The target is an N-acetyltransferase domain-containing protein from Intrasporangiaceae.

Target sequence, possibly a single domain: MPSESQPLVTPIGPDDREWVANILVQEWTSTAVARRGELVEAAGLPGYVARLGGRPVGLVLVDVRDREYEVVAISTTAQRRGIGRALMERCFAEARATACRRVWLVTTNNNIAAIAFYQHVGMDLQALHRHAVRMSRSLKPTIPLRGATGVAIDHELEFELLLPS

Starting nanobody, numbered sequentially along the chain: QVKLQESGGGLVQPGGSLRLSCASSVPITSINSMGWYRQAPGKQRELVAGITSGGITNYADSVKGRFTISRDDAKNTVFLQMNSLTTEDTAVYYCNAKLKWQGEDTEYWGQGTQVTVSS

Every structure and binding effect described here is computed rather than measured.

## Variant 1: S53->R

The starting nanobody is the first template, the design against which a variant is judged. Its S53, in CDR2, has no steady contact with the target. With S53->R, predicted binding improves greatly.

R53 packs against V25 on a target helix. Arginine's long aliphatic stem probably spans a gap that serine cannot. This variant becomes the template.

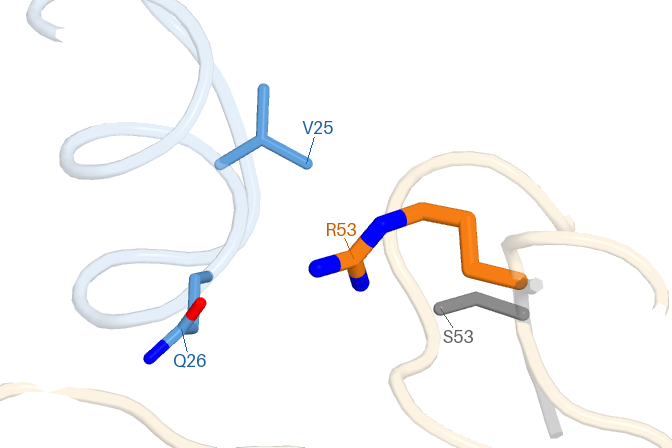
S53->R beside target V25 and Q26, with the old side chain in gray, the new one in orange and target residues in blue. Throughout, dashed lines are the polar contacts of just the one model drawn; the description keeps to bonds found in a majority of the models.

## Variant 2: Q102->Y + Y108->F

In CDR3, Q102 hydrogen-bonds to target T108 and N110, packs against W28 and N111, and makes a backbone-to-backbone bond with E27. Binder Y108 only grazes target P144. Once both swaps are made, binding is expected to fall far below the template's.

The variant has no reliable docked arrangement. A bulky ring may be unable to replace glutamine's amide in this polar site, though neither swap is tested alone.

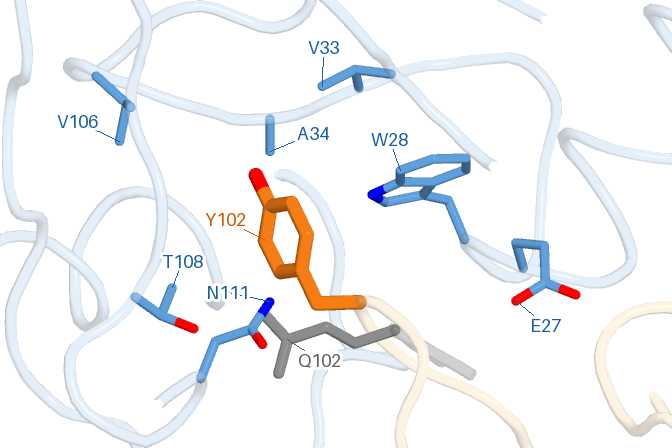
Q102->Y among target residues including E27, W28, T108 and N111.

## Variant 3: G103->K

G103, in CDR3, lightly brushes target E27. For G103->K, the computed strength of binding shrinks sharply.

K103 packs against E27 and hydrogen-bonds to the backbone of target T76. However, binder K100 loses its packing and salt bridge with E27, and binder N32 loses its bond to the target Q26 backbone. The added lysine seems to displace more useful contacts, and the loop may also need glycine's flexibility.

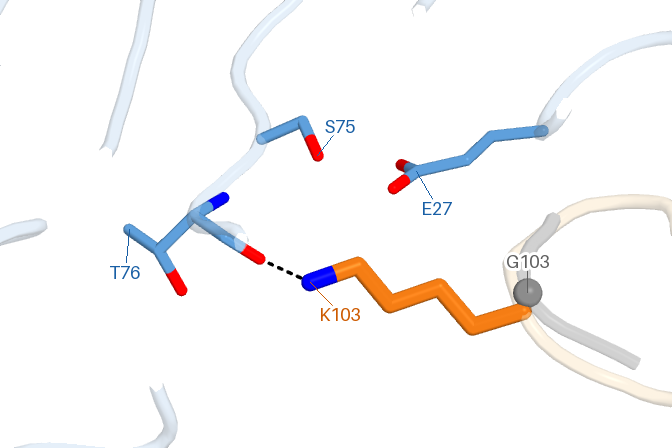
G103->K with target E27, S75 and T76.

## Variant 4: N32->H + Y108->D

N32, in CDR1, hydrogen-bonds to the backbone of target Q26, while Y108 in CDR3 sits at the fringe of target P144. Together, N32->H + Y108->D seem to diminish predicted affinity severely.

The binder cannot be placed with confidence. Histidine may fit poorly against the helix, or replacing an aromatic ring with a carboxylate may unsettle the base of CDR3. The pairing leaves the cause open.

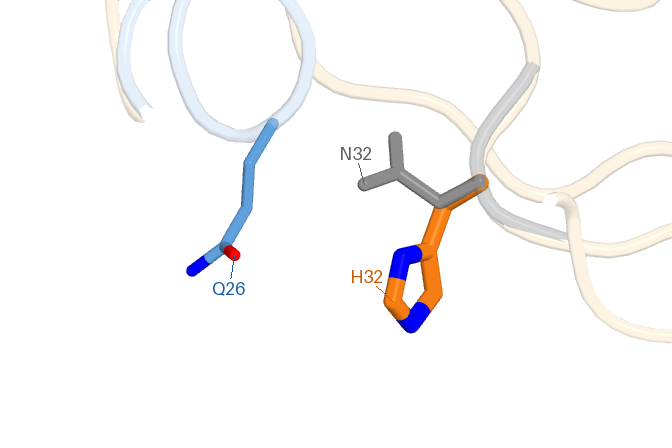
N32->H near target Q26, with the variant laid onto the template's pose.

## Variant 5: K100->Y + G103->K

Both CDR3 positions face target E27: K100 packs against it and forms a salt bridge, and G103 just reaches it. Under K100->Y + G103->K, modelled affinity moves steeply downward.

No dependable pose emerges. Tyrosine cannot supply the salt bridge, but G103->K is already very costly alone, so the tyrosine's share is unknown.

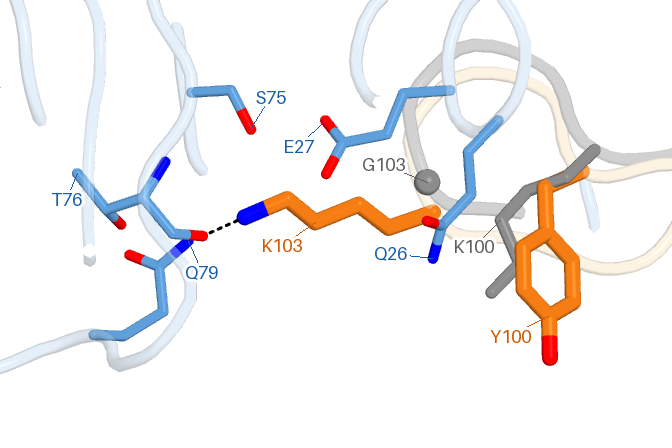
K100->Y + G103->K with target Q26, E27, S75, T76 and Q79.

## Variant 6: S30->L

Binder S30, in CDR1, rests against T29 in a target loop. After S30->L, predicted binding to the target is greatly reduced.

The complex has no convincing pose. This single swap suggests that a branched hydrophobic side chain is too large for the space beside that loop.

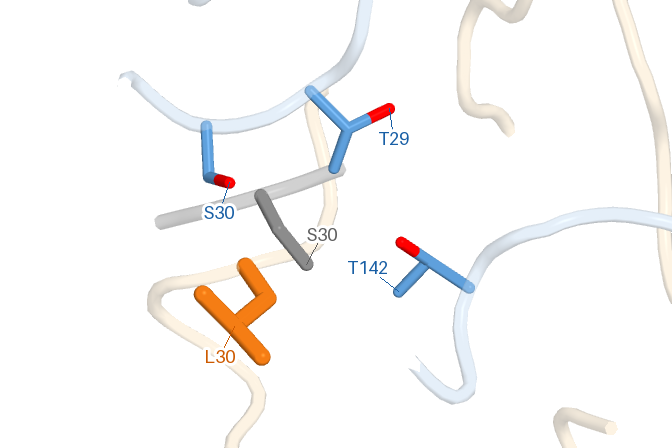
Binder S30->L with target T29, S30 and T142.

## Variant 7: N32->I + K100->R

N32 in CDR1 bonds to the target Q26 backbone, and K100 in CDR3 pairs with target E27. Relative to the template, predicted binding with N32->I + K100->R persists about unchanged.

I32 packs against Q26 in place of the hydrogen bond, while R100 keeps both the packing and the salt bridge at E27. Either basic residue apparently suits that glutamate, and the N32 bond looks replaceable in this setting, although opposing effects could cancel. Neither swap is carried forward from this variant.

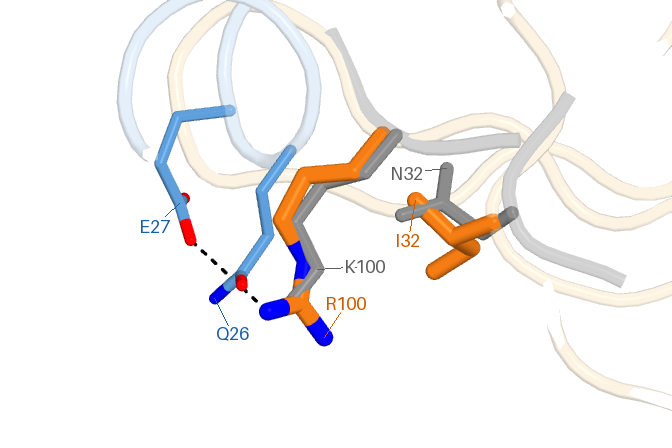
N32->I + K100->R with target Q26 and E27.

## Variant 8: S30->Y

The template's CDR1 still has S30 packed against target T29. With tyrosine in its place, binding is expected to decrease greatly.

Y30 packs against both T29 and S30 of the target, so the loss comes despite wider contact. Together with the leucine result, this suggests that bulk here hinders the fit of the binder as a whole.

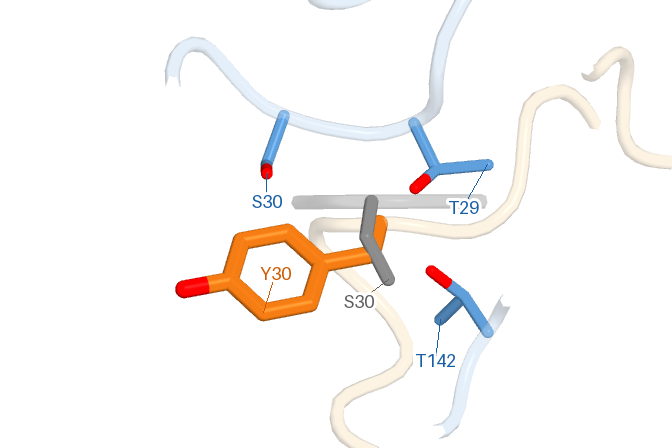
Binder S30->Y with target T29, S30 and T142.

## Variant 9: T29->Y + T106->I

Binder T29, in CDR1, makes only glancing contact with target V25 and T29. T106, in CDR3, similarly skims target P144. For T29->Y + T106->I, the predicted strength of binding grows.

Y29 packs against V25, and I106 lies along target P144, G147 and A148, a largely nonpolar stretch that plausibly suits isoleucine better than threonine. Binder Q1 gains bonds to the backbones of target I143 and L145. Binder W101 picks up target K140 but leaves I153, and binder Q102 loses its backbone bond with target E27. Better hydrophobic packing may explain the gain, which cannot be assigned to either swap. Both enter the template.

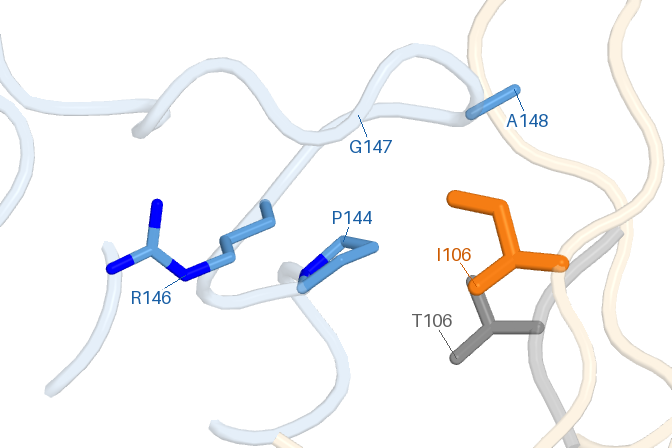
T106->I with target P144, R146, G147 and A148.

## Variant 10: S30->G + K100->R

In this template, CDR1's S30 packs against target T29 and hydrogen-bonds to its backbone, while CDR3's K100 holds the salt bridge to target E27. S30->G + K100->R seems to enhance predicted affinity.

G30 only brushes target V25 and T29, R100 preserves the contacts with E27, and binder R53 gains a hydrogen bond to target N22. Removing the side chain at position 30 may let the binder settle better against the helix, consistent with the cost of leucine and tyrosine there. Arginine may contribute too. Both swaps join the template.

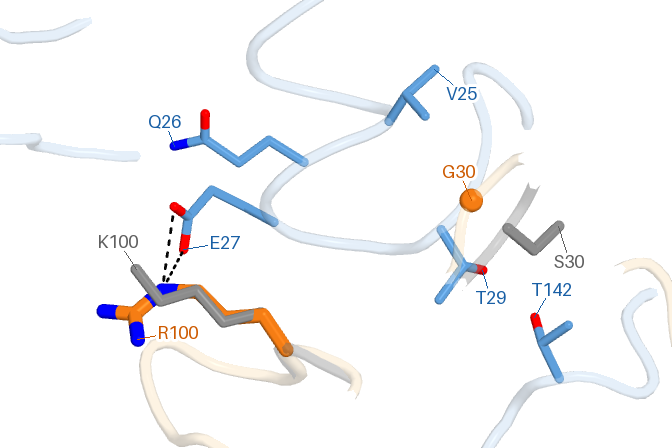
Binder S30->G + K100->R with target V25, Q26, E27, T29 and T142.

## Variant 11: W101->I + I106->Q

CDR3's W101 packs against target W28, T29, K140, I143 and P144, and nearby I106 covers target P144, G147 and A148. Under W101->I + I106->Q, computed affinity drops a long way.

The docking becomes uncertain. Isoleucine lacks the broad ring that bridges separate target segments, and glutamine puts a polar group on a nonpolar patch. Either change could account for the loss.

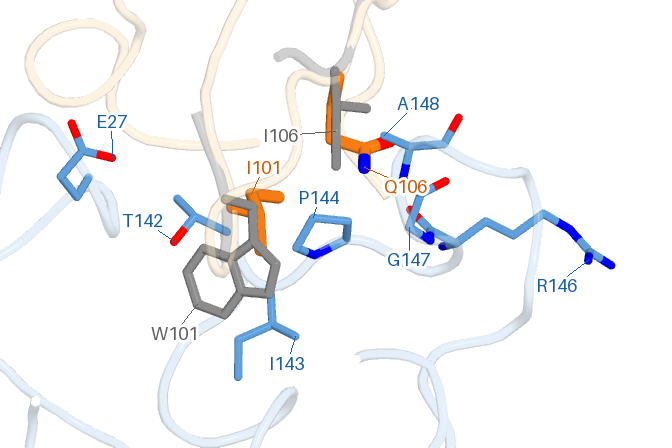
W101->I + I106->Q laid onto the template's pose, with target residues including E27, I143, P144 and A148.

## Variant 12: Y29->K + N32->D

In the current template, CDR1's Y29 only lightly touches target V25, T29 and S30, and N32 bonds to the target Q26 backbone. Binding after Y29->K + N32->D is predicted to be reduced.

Neither new residue holds a steady contact. Binder R53 loses its bond to target N22, although Q102 regains its backbone bond with target E27. Aspartate lacks asparagine's hydrogen-bond donor, and lysine lacks tyrosine's flat packing surface, so both may loosen the hold on the helix.

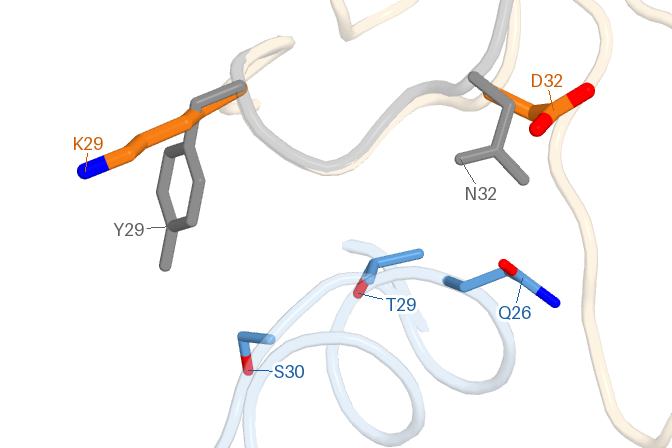
Binder Y29->K + N32->D with target Q26, T29 and S30.

## Variant 13: R53->S + L99->R

CDR2's R53 bonds to target N22 and packs against V25, while CDR3's L99 leans on target T29. Relative to the template, modelled binding with R53->S + L99->R deteriorates sharply.

S53 has no stable contact, and R99 still packs against T29. CDR3 gains hydrogen bonds to target E27 and A148, but binder Q1 loses its backbone bonds with target P141 and I143, and binder V26 leaves P141. Undoing the large gain from R53 is a likely cause, leaving the effect of R99 unresolved.

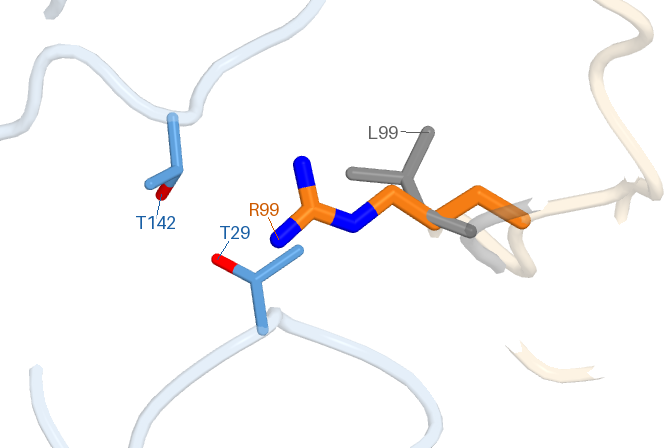
L99->R with target T29 and T142.

## Variant 14: R53->S + R100->E

Both binder arginines face the same target helix, R53 at N22 and V25, and R100 at E27. Once both are replaced, binding is expected to decrease greatly.

S53 again falls short of the target. E100 still packs against E27, but sets a negative charge beside another where there was a salt bridge. Repulsion probably compounds the loss of R53, though the effects are not separated.

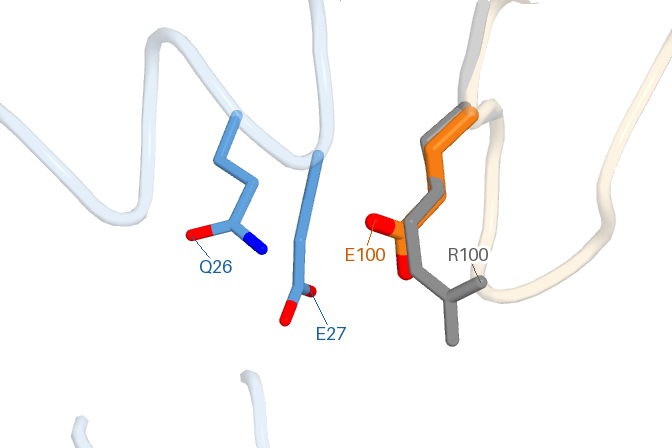
R100->E with target Q26 and E27.

## Variant 15: G30->S + N32->I

In CDR1, G30 skims target V25 and T29, and N32 bonds to the target Q26 backbone. For G30->S + N32->I, the predicted strength of binding shrinks markedly.

S30 recovers its packing and hydrogen bond at target T29, while I32 scarcely reaches Q26. Binder V26 loses target P141, and binder R53 loses target N22. Serine may shift the binder away from those contacts. Yet S30 and I32 are tolerated together in variant 7, so the cost appears to depend on the surrounding design.

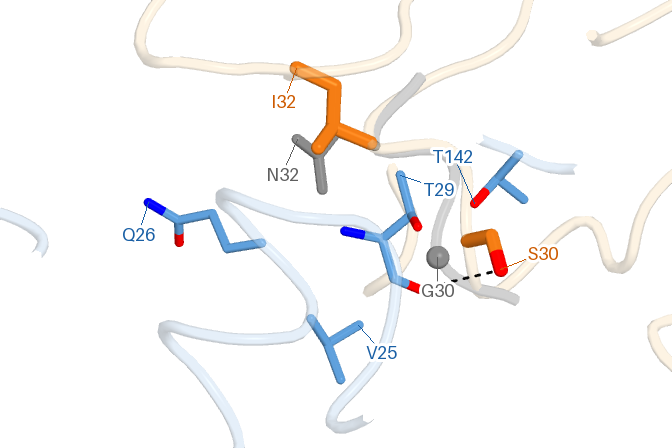
Binder G30->S + N32->I with target V25, Q26, T29 and T142.

## Variant 16: D105->A

CDR3's D105 makes only marginal contact with target A148. D105->A seems to leave predicted affinity essentially intact.

A105 is just as peripheral, suggesting that the carboxylate contributes little to the interface. The template keeps D105.

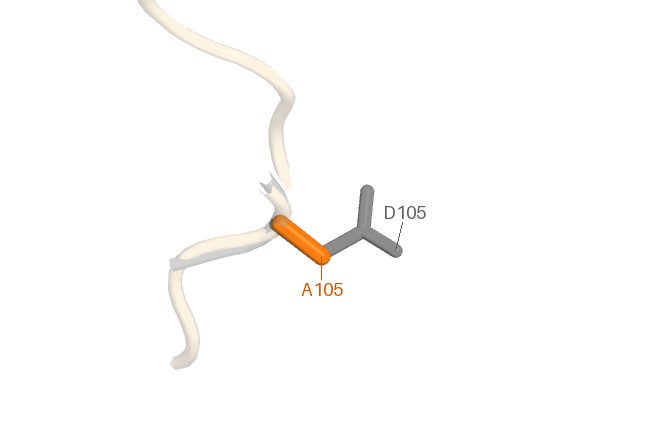
D105->A, with no target residue close enough to be drawn.

## Variant 17: Y29->H + E104->Y

CDR1's Y29 brushes target V25, T29 and S30, and CDR3's E104 packs against target A148. Under Y29->H + E104->Y, modelled affinity moves downward.

H29 grazes only V25, and Y104 keeps the contact with A148. Binder I106 loses A148, however, and R53 loses its bond to target N22. That bond also disappears in the variant carrying K29, hinting that Y29 helps position the binder, but both cases involve a second swap.

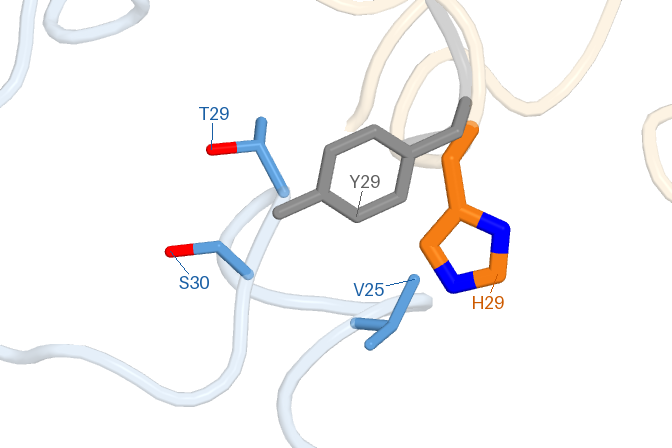
Binder Y29->H with target V25, T29 and S30.

## Variant 18: V26->Q

Binder V26, in CDR1, packs against target P141 and T142. After V26->Q, binding to the target is predicted to be reduced.

The new glutamine retains T142 but loses P141, and binder Q1 loses its backbone bond with target I143. Binder R100 gains packing against target Q26. A compact hydrophobic side chain probably fits the proline better and helps hold the binder's N-terminus alongside this loop. The template keeps V26.

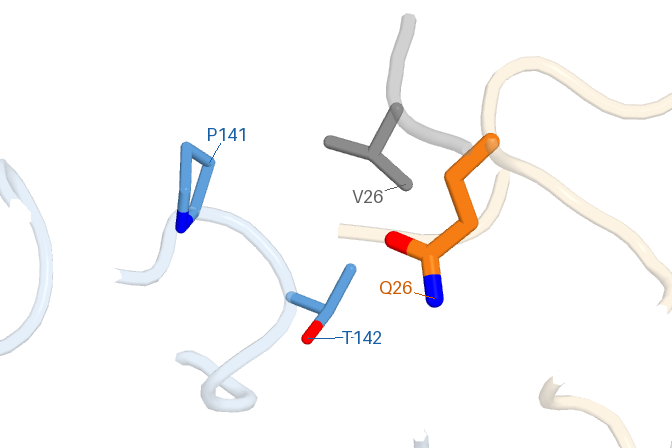
Binder V26->Q with target P141 and T142.

## What the target favors

The best design is variant 10, which carries T29->Y + S30->G + S53->R + K100->R + T106->I. It is predicted to bind far better than the starting nanobody, with a confidently modelled interface.

Final sequence: QVKLQESGGGLVQPGGSLRLSCASSVPIYGINSMGWYRQAPGKQRELVAGITRGGITNYADSVKGRFTISRDDAKNTVFLQMNSLTTEDTAVYYCNAKLRWQGEDIEYWGQGTQVTVSS

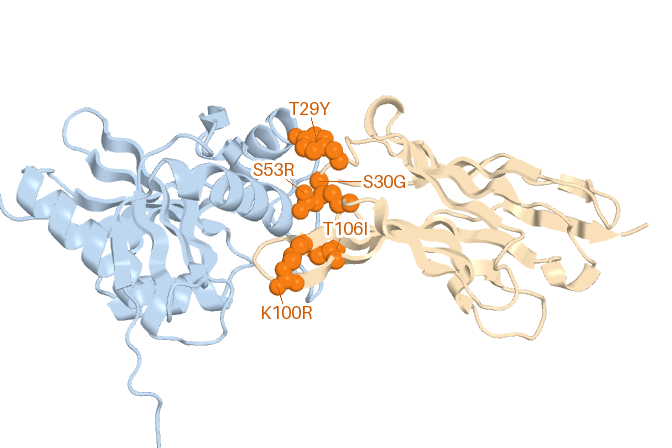
The whole final complex, with the target in pale blue, the binder in pale orange and side chains that differ from the start as orange spheres.

Along the target helix from N22 to W28, the predictions favor long basic side chains. Binder R53, the only gain isolated by a single swap, covers V25 and bonds to N22. Position 100 suits arginine or lysine opposite E27. Binder N32 supplies a donor to the Q26 backbone, and isoleucine is tolerated there in only one setting. Binder Y29 is worth retaining, although its evidence comes from paired swaps.

Along the target loop from K140 to A148, the predictions favor hydrophobic packing from binder V26, W101 and I106, with backbone bonds from framework Q1. W101 also reaches target W28 and T29, and binder L99 rests on T29. The amide of binder Q102 serves the polar site at target T108 and N110. Position 105 tolerates alanine.

The clearest things to avoid are bulk at binder position 30, lysine in place of G103 and glutamine in place of V26. Paired swaps also argue against shortening R53, placing an acid opposite target E27, or replacing W101 or Q102. The predictions favor glycine at both 30 and 103, where larger side chains can make new contacts while weakening the modelled complex.